# Designing a minibinder for an HTH merR-type domain-containing protein

Target, an HTH merR-type domain-containing protein: MRIGELSRRTGVPARLLRYYEAQDLLHPGRGANDYRAYPESAVADVQQIRGLLDSGLTTEMIRAILPYLSGPGELHPPAECVTPETAALLKGHIDRIQSRIDCLARNRDRLSAYLAAVRPEAGDG

Starting binder: GEKSEEIKERLEELIEALERLLEALKNGKNPEEAMEELEEVEEEVEELFAEDEDEENEEVDKLFYAVLELMIEVRFYIIVNPDNQ

Backbone model:
Amino acid sequence: MRIGELSRRTGVPARLLRYYEAQDLLHPGRGANDYRAYPESAVADVQQIRGLLDSGLTTEMIRAILPYLSGPGELHPPAECVTPETAALLKGHIDRIQSRIDCLARNRDRLSAYLAAVRPEAGDG
Amino acid sequence: GEKSEEIKERLEELIEALERLLEALKNGKNPEEAMEELEEVEEEVEELFAEDEDEENEEVDKLFYAVLELMIEVRFYIIVNPDNQ
Repeated sequence: MRIGELSRRTGVPARLLRYYEAQDLLHPGRGANDYRAYPESAVADVQQIRGLLDSGLTTEMIRAILPYLSGPGELHPPAECVTPETAALLKGHIDRIQSRIDCLARNRDRLSAYLAAVRPEAGDG
Repeated sequence: GEKSEEIKERLEELIEALERLLEALKNGKNPEEAMEELEEVEEEVEELFAEDEDEENEEVDKLFYAVLELMIEVRFYIIVNPDNQ
């Protein structure tokens, strides 16, 4: 498919798709007509890139792992391809993300407890 | 054209706003306030994408790329930086 169709199917603006290409996150196939040609799998790839960015990963981190993913949702590069420097970078980011998840989970639990405590229909509580 | 120049000016303003937001985060700005500001920037960027209608222009592309990189860096700092939790 061409970039315009990929944009419509993913809801991602074509200029953002070109940004993904410029960052080596998205790799169009070579069409016979000098077009960028995207396979059907590109829809899932774009959604994966967006999900990773939304999770707080940088383009550098995504670029390091994306070529080794075997499908959508796999964030697991082969061990032989990961340098010690890249592994340390990723571990640091994972630890920071985990710390934020723990904070948000505590906030969710506190709000849930407050909601349960102030329910007007539970007047016996 | 005139629309292209207007889009460039808005993008340059967003770059400056994002740079200030990133610097404020490094100096201890509340991450929840920063996320609200980032979301406002994201909404304006989505409007700019719609108005631009995907015209290929190297100068406009460079400005969009700078905005996108800054938004990614700010989001990383808000979500992943343990000092601002």

All structures and binding effects described here were computed and would need to be confirmed by experiment.

## The binder's loop and tail

The first trial, E56Y, replaced a binder loop glutamate that only grazed target Arg18. Predicted binding was unchanged, so the starting design remained the current lead. Tyr56 found no steady partner. Binder Glu69 gained a hydrogen bond to target Tyr19, while other contacts lapsed, including binder Asp54's salt bridge to target Arg18.

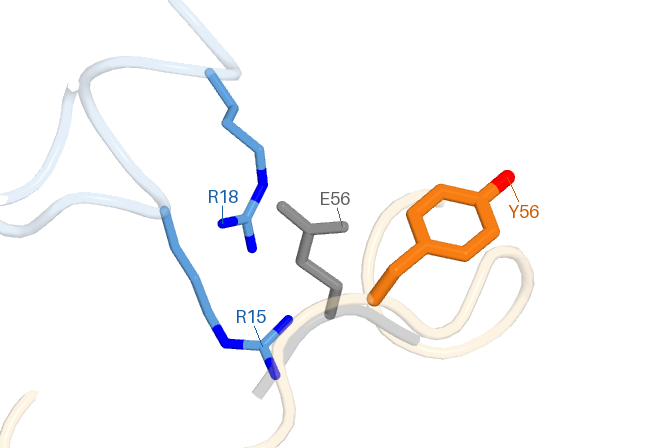
E56Y near target Arg15 and Arg18, with the old side chain gray, the new one orange and target residues blue. Throughout, dashed lines are the polar contacts of just the one model drawn; a bond that most other predictions lack is treated as absent in the text.

Q85E altered the binder's C-terminal glutamine, which had no stable contact with the target. The substitution was predicted to be harmless, but was not kept. Glutamate also remained unengaged, so its charge apparently added nothing.

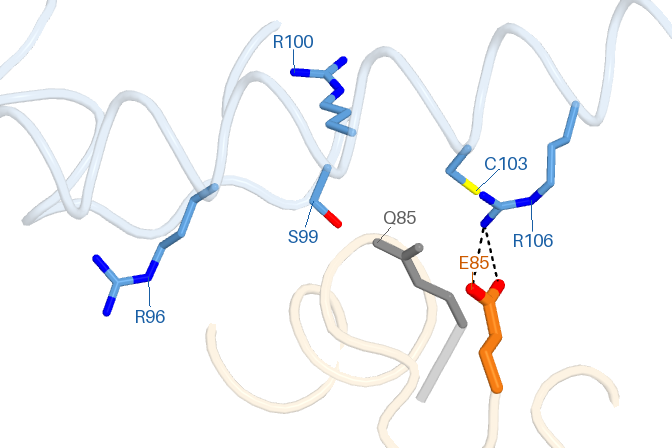
Q85E near target Arg96, Arg100 and Arg106.

Back in the loop, N57P replaced an asparagine that brushed target Arg15. Computed binding went down, and the variant could not be placed reliably on the target. Proline restricts the backbone and lacks an amide hydrogen, so it may have disfavored the loop shape needed here.

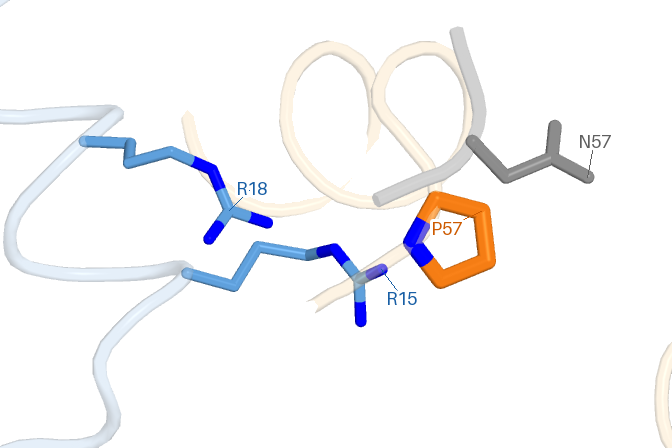
N57P near target Arg15 and Arg18.

## Helix 3 and its flanking segments

E69D shortened a helix 3 glutamate that lay against target Tyr19 and hydrogen-bonded to target Gln23. Predicted binding improved, and this variant became the current lead. Asp69 gave up Gln23 but both packed against Tyr19 and hydrogen-bonded to it. The shorter side chain probably held its carboxylate at a good distance from the tyrosine hydroxyl, with less flexibility to lose.

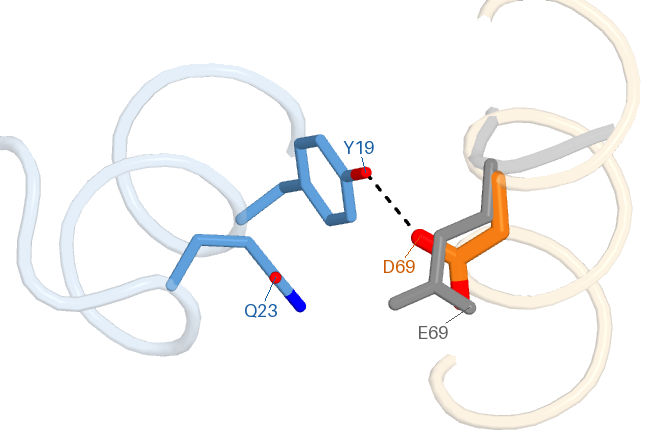
E69D beside target Tyr19 and Gln23.

D61F put an aromatic ring in place of the helix 3 aspartate that formed salt bridges with target Arg15 and Arg18. It was predicted to destabilize the complex severely, and no dependable binding arrangement emerged. Phenylalanine cannot balance the arginines' positive charge, and its bulk may also have crowded them.

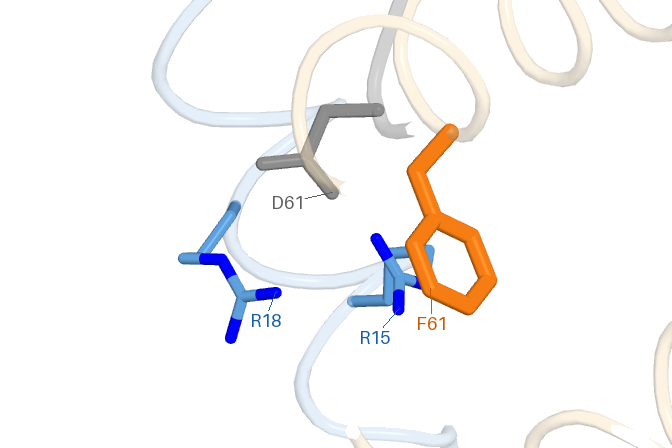
D61F beside target Arg15 and Arg18.

Q85F offered a large hydrophobic group in place of the binder's unengaged terminal glutamine. Computed binding stayed about level, and the lead was retained. Phe85 reached target Arg100, Cys103 and Leu104, and binder Val80 gained packing on target Ile97, while binder Asp69 lost its packing on target Tyr19. Contacts made by a mobile tail may be worth little, since ordering it costs entropy.

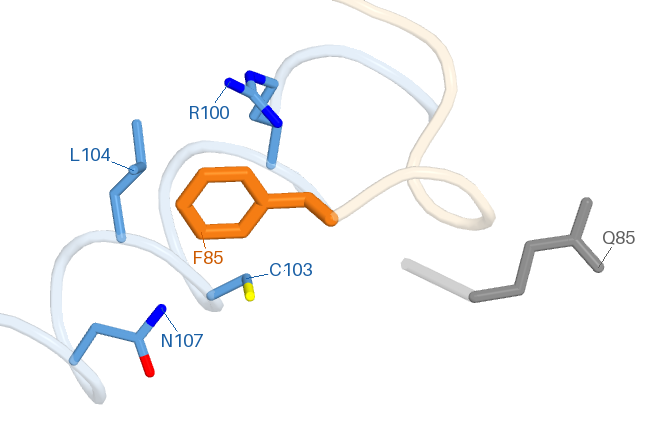
Q85F with target Arg100, Cys103, Leu104 and Asn107.

N57E placed a negative charge at the loop position where asparagine had skimmed target Arg15. Predicted binding was essentially unchanged, and the substitution was set aside. Glu57 made no lasting contact. The tolerance of glutamate suggested that proline's earlier penalty came from the backbone rather than from losing asparagine.

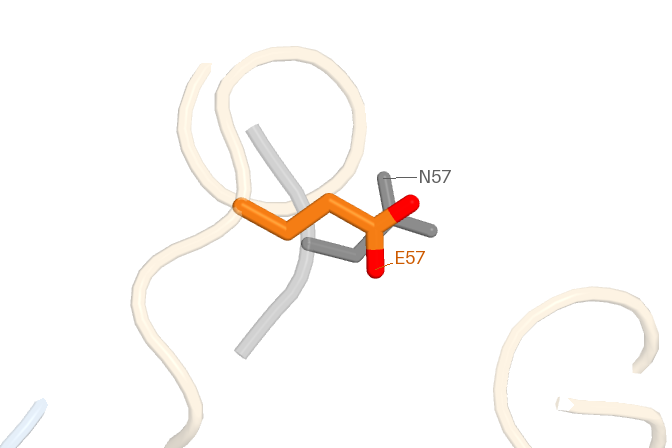
N57E, with no target residue close enough to be drawn.

N81A trimmed an asparagine just beyond helix 3 that had no regular partner on the target. It was predicted to be neutral and was not adopted. Ala81 only grazed target Arg96, consistent with a peripheral position.

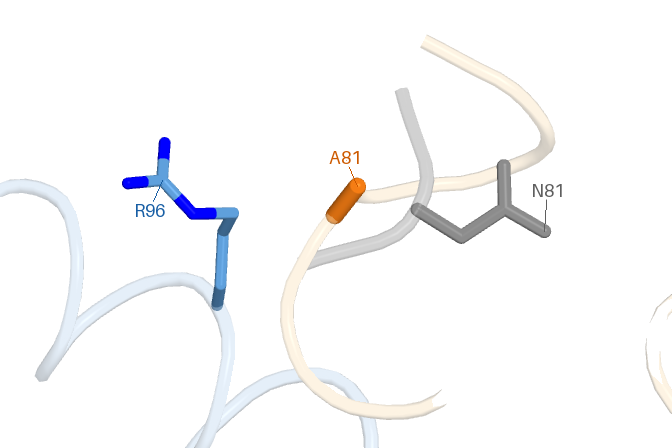
N81A near target Arg96.

D69M replaced the binder aspartate that hydrogen-bonded to target Tyr19 and rested against it. The variant was predicted to bind far worse, and its placement on the target was uncertain. Methionine resembles the original glutamate in length but has no carboxylate. Both acids had formed hydrogen bonds here, so the site probably needed a good acceptor.

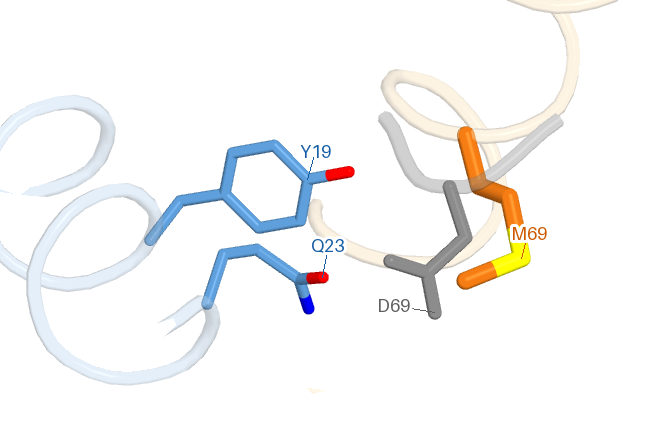
D69M beside target Tyr19 and Gln23.

## Helix 2 and the C-terminus

F49L changed a helix 2 phenylalanine that sat against target Pro13 and Arg15. Computed binding hardly moved, and the lead stood. Leu49 kept both contacts, suggesting that a sizable nonpolar side chain sufficed without an aromatic ring.

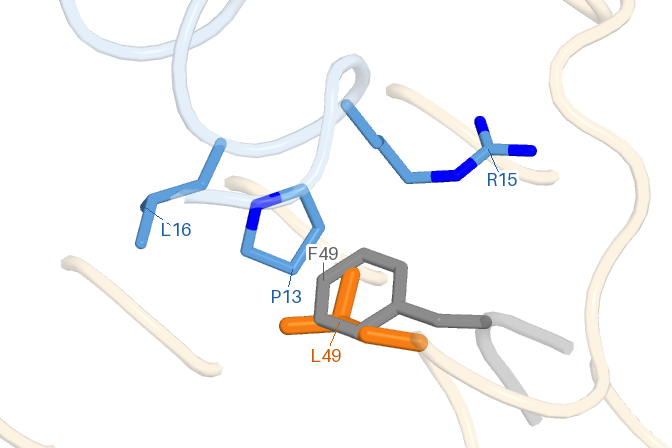
F49L beside target Pro13, Arg15 and Leu16.

Q85D tested a short acid in place of the binder's free terminal glutamine. Predicted binding was again unchanged, and glutamine stayed. Asp85 made no steady contact. Neither acid nor phenylalanine had mattered here, so the position appeared permissive.

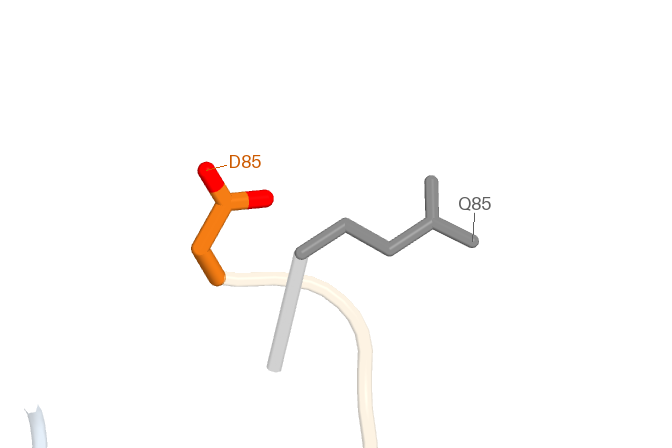
Q85D, with no target residue within drawing range.

E32I replaced a helix 2 glutamate that had no persistent contact with the target. The substitution was predicted to be harmful. Ile32 did not engage the target either, yet binder Arg75 lost its packing on target Asp54, and binder Val80 left target Arg96. Local contacts did not explain this result, although a β-branched residue might have disturbed the binder's helix.

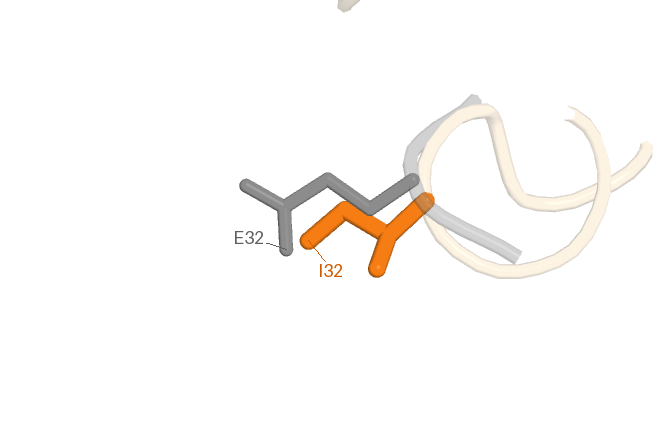
E32I, with no target residue near enough to be shown.

## The C-terminal end of helix 3

F76M exchanged the binder ring lying on target Thr58 and Met61 for a flexible side chain. Computed binding was about the same, so the lead did not change. Met76 kept Thr58 but lost Met61, and some packing by binder Asp69 and Val80 also disappeared. The phenyl ring was apparently dispensable.

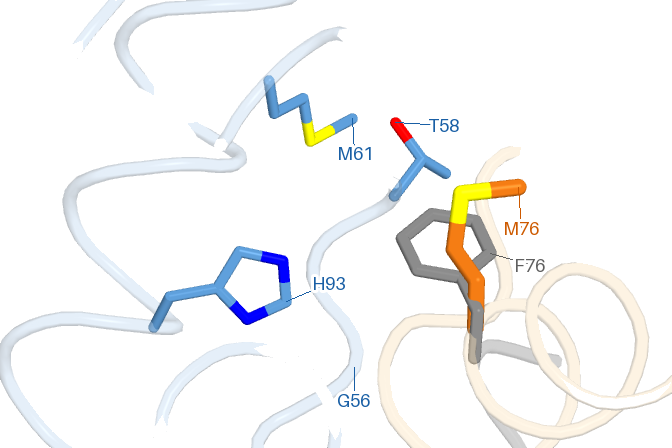
F76M with target Gly56, Thr58, Met61 and His93.

I79T made a binder residue that packed against target Ser55 smaller and more polar. It was predicted to stabilize the complex and joined E69D in the current lead. Thr79 made only light contact with target Ser55, Gly56 and Leu89, and binder Val80 lost its contact with target Arg96. These contacts offered no clear explanation, but less bulk may have let the helix settle better near Gly56.

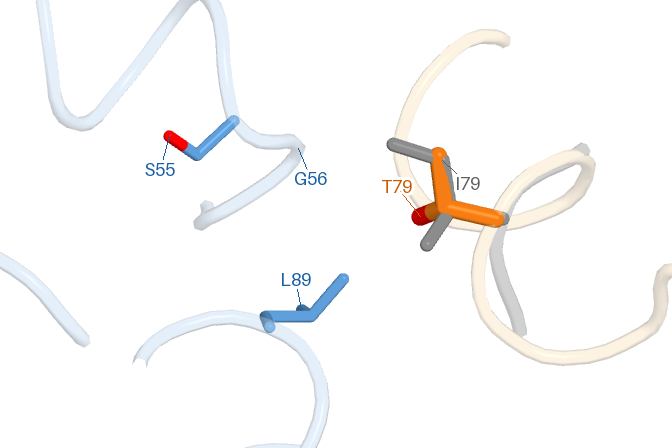
I79T beside target Ser55, Gly56 and Leu89.

## Around target Arg15, Tyr19 and Gly56

F49E introduced an acid where the binder's phenylalanine covered target Pro13 and Arg15. Computed binding went down sharply. Glu49 formed a salt bridge with Arg15 and still packed against it, but lost Pro13. Binder Asp54 also lost its salt bridge to target Arg18, and binder Glu55 its backbone hydrogen bond to Arg15. Since leucine had been tolerated, nonpolar coverage probably mattered more than another acid near an arginine already paired with binder Asp52 and Asp61.

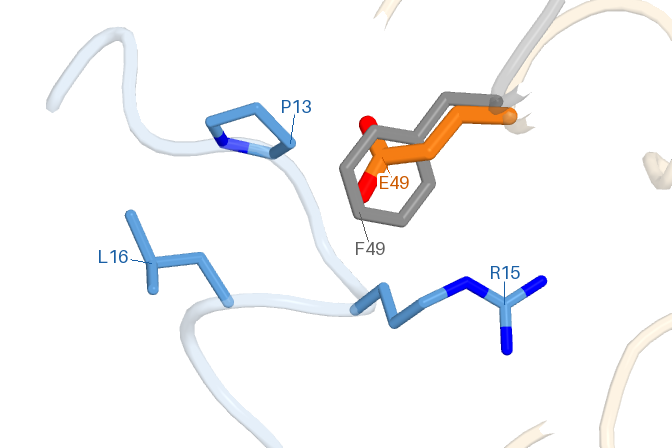
F49E beside target Pro13, Arg15 and Leu16.

Y65L replaced the helix 3 tyrosine that leaned on target Tyr19. Predicted binding was greatly reduced. Leu65 still touched Tyr19, though binder Arg75 lost its packing on target Asp54. Leucine probably could not reproduce the broad, flat surface of the ring, so keeping a contact did not preserve its quality.

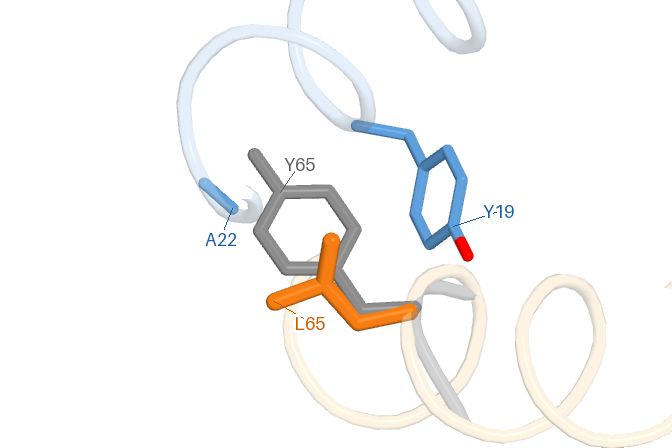
Y65L beside target Tyr19 and Ala22.

F76H substituted a polar ring for the binder phenylalanine, which by then contacted target Thr58, Met61 and Leu89. The variant was predicted to bind better and became the current lead. His76 retained packing on Thr58 and Met61 and added hydrogen bonds to the backbone of target Gly56 and to target Glu85. Binder Thr79 now packed against Leu89, although binder Asp54 lost its salt bridge to target Arg18. Histidine likely suited this mixed surface by satisfying polar groups that neither phenylalanine nor methionine could.

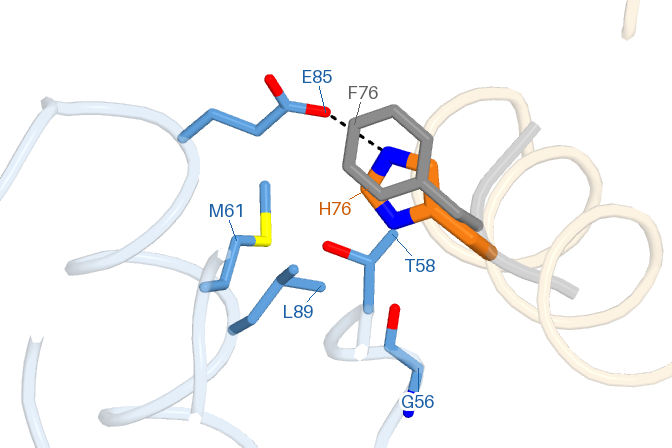
F76H with target Gly56, Thr58, Met61, Glu85 and Leu89.

L68F enlarged a helix 3 leucine nestled against target Leu16 and Tyr19. It was predicted to be harmless, without displacing the lead. Phe68 kept both partners, while binder Phe49 lost its packing on target Arg15. The site seemed to accept the larger hydrophobic group without rewarding it.

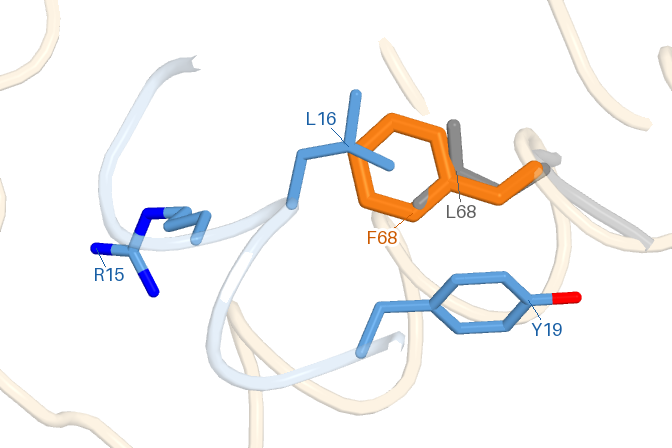
L68F beside target Arg15, Leu16 and Tyr19.

D52A removed a binder loop carboxylate that formed a salt bridge with target Arg15. Computed binding held steady, and the substitution was not carried forward. Ala52 engaged Arg15 through a backbone hydrogen bond instead. That bond and the remaining charge of binder Asp61 may have made this salt bridge expendable.

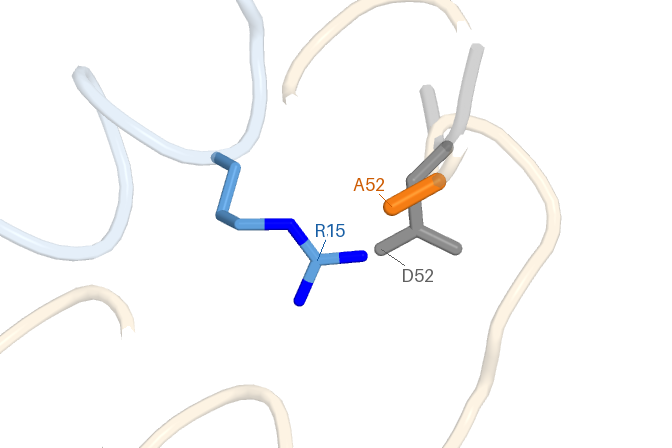
D52A beside target Arg15.

## The resulting interface

The best design, E69D+F76H+I79T, had a confidently modelled interface and was predicted to bind far better than the starting binder.

Final binder: GEKSEEIKERLEELIEALERLLEALKNGKNPEEAMEELEEVEEEVEELFAEDEDEENEEVDKLFYAVLDLMIEVRHYITVNPDNQ

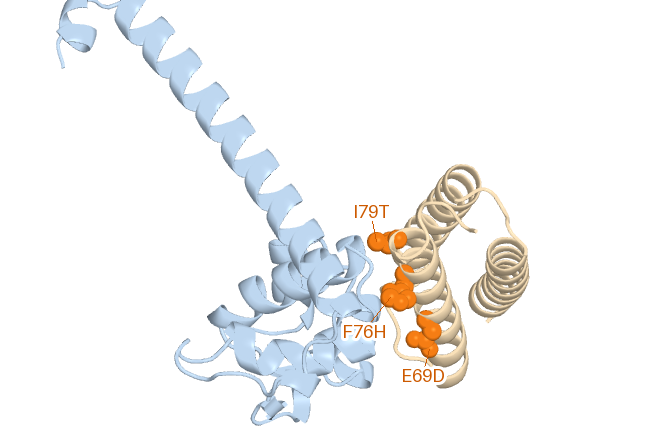
The whole final complex, with the target pale blue, the binder pale orange and side chains that differ from the start as orange spheres.

The predictions favored an acid at binder position 61, facing target Arg15 and Arg18, and a large nonpolar residue, phenylalanine or leucine, at position 49 over target Pro13. Binder Phe64, Glu55 and Glu56 also engaged these arginines in the final model, but added charge at position 57 brought no predicted gain.

Around target Tyr19, the predictions favored tyrosine at binder position 65, a hydrophobic residue at 68 and an acid at 69, preferably aspartate. Binder Ile72 bridged to target Leu53 and Thr58, though it was never varied. Near target Gly56, the preferred binder residues were histidine at 76, for packing and hydrogen bonding together, and the smaller, polar threonine at 79.

Binder positions 52, 81 and 85 tolerated the substitutions tried. The predictions argued against replacing the acids at 61 and 69 with hydrophobic residues, and against glutamate at 49, leucine at 65, proline at 57 and isoleucine at 32.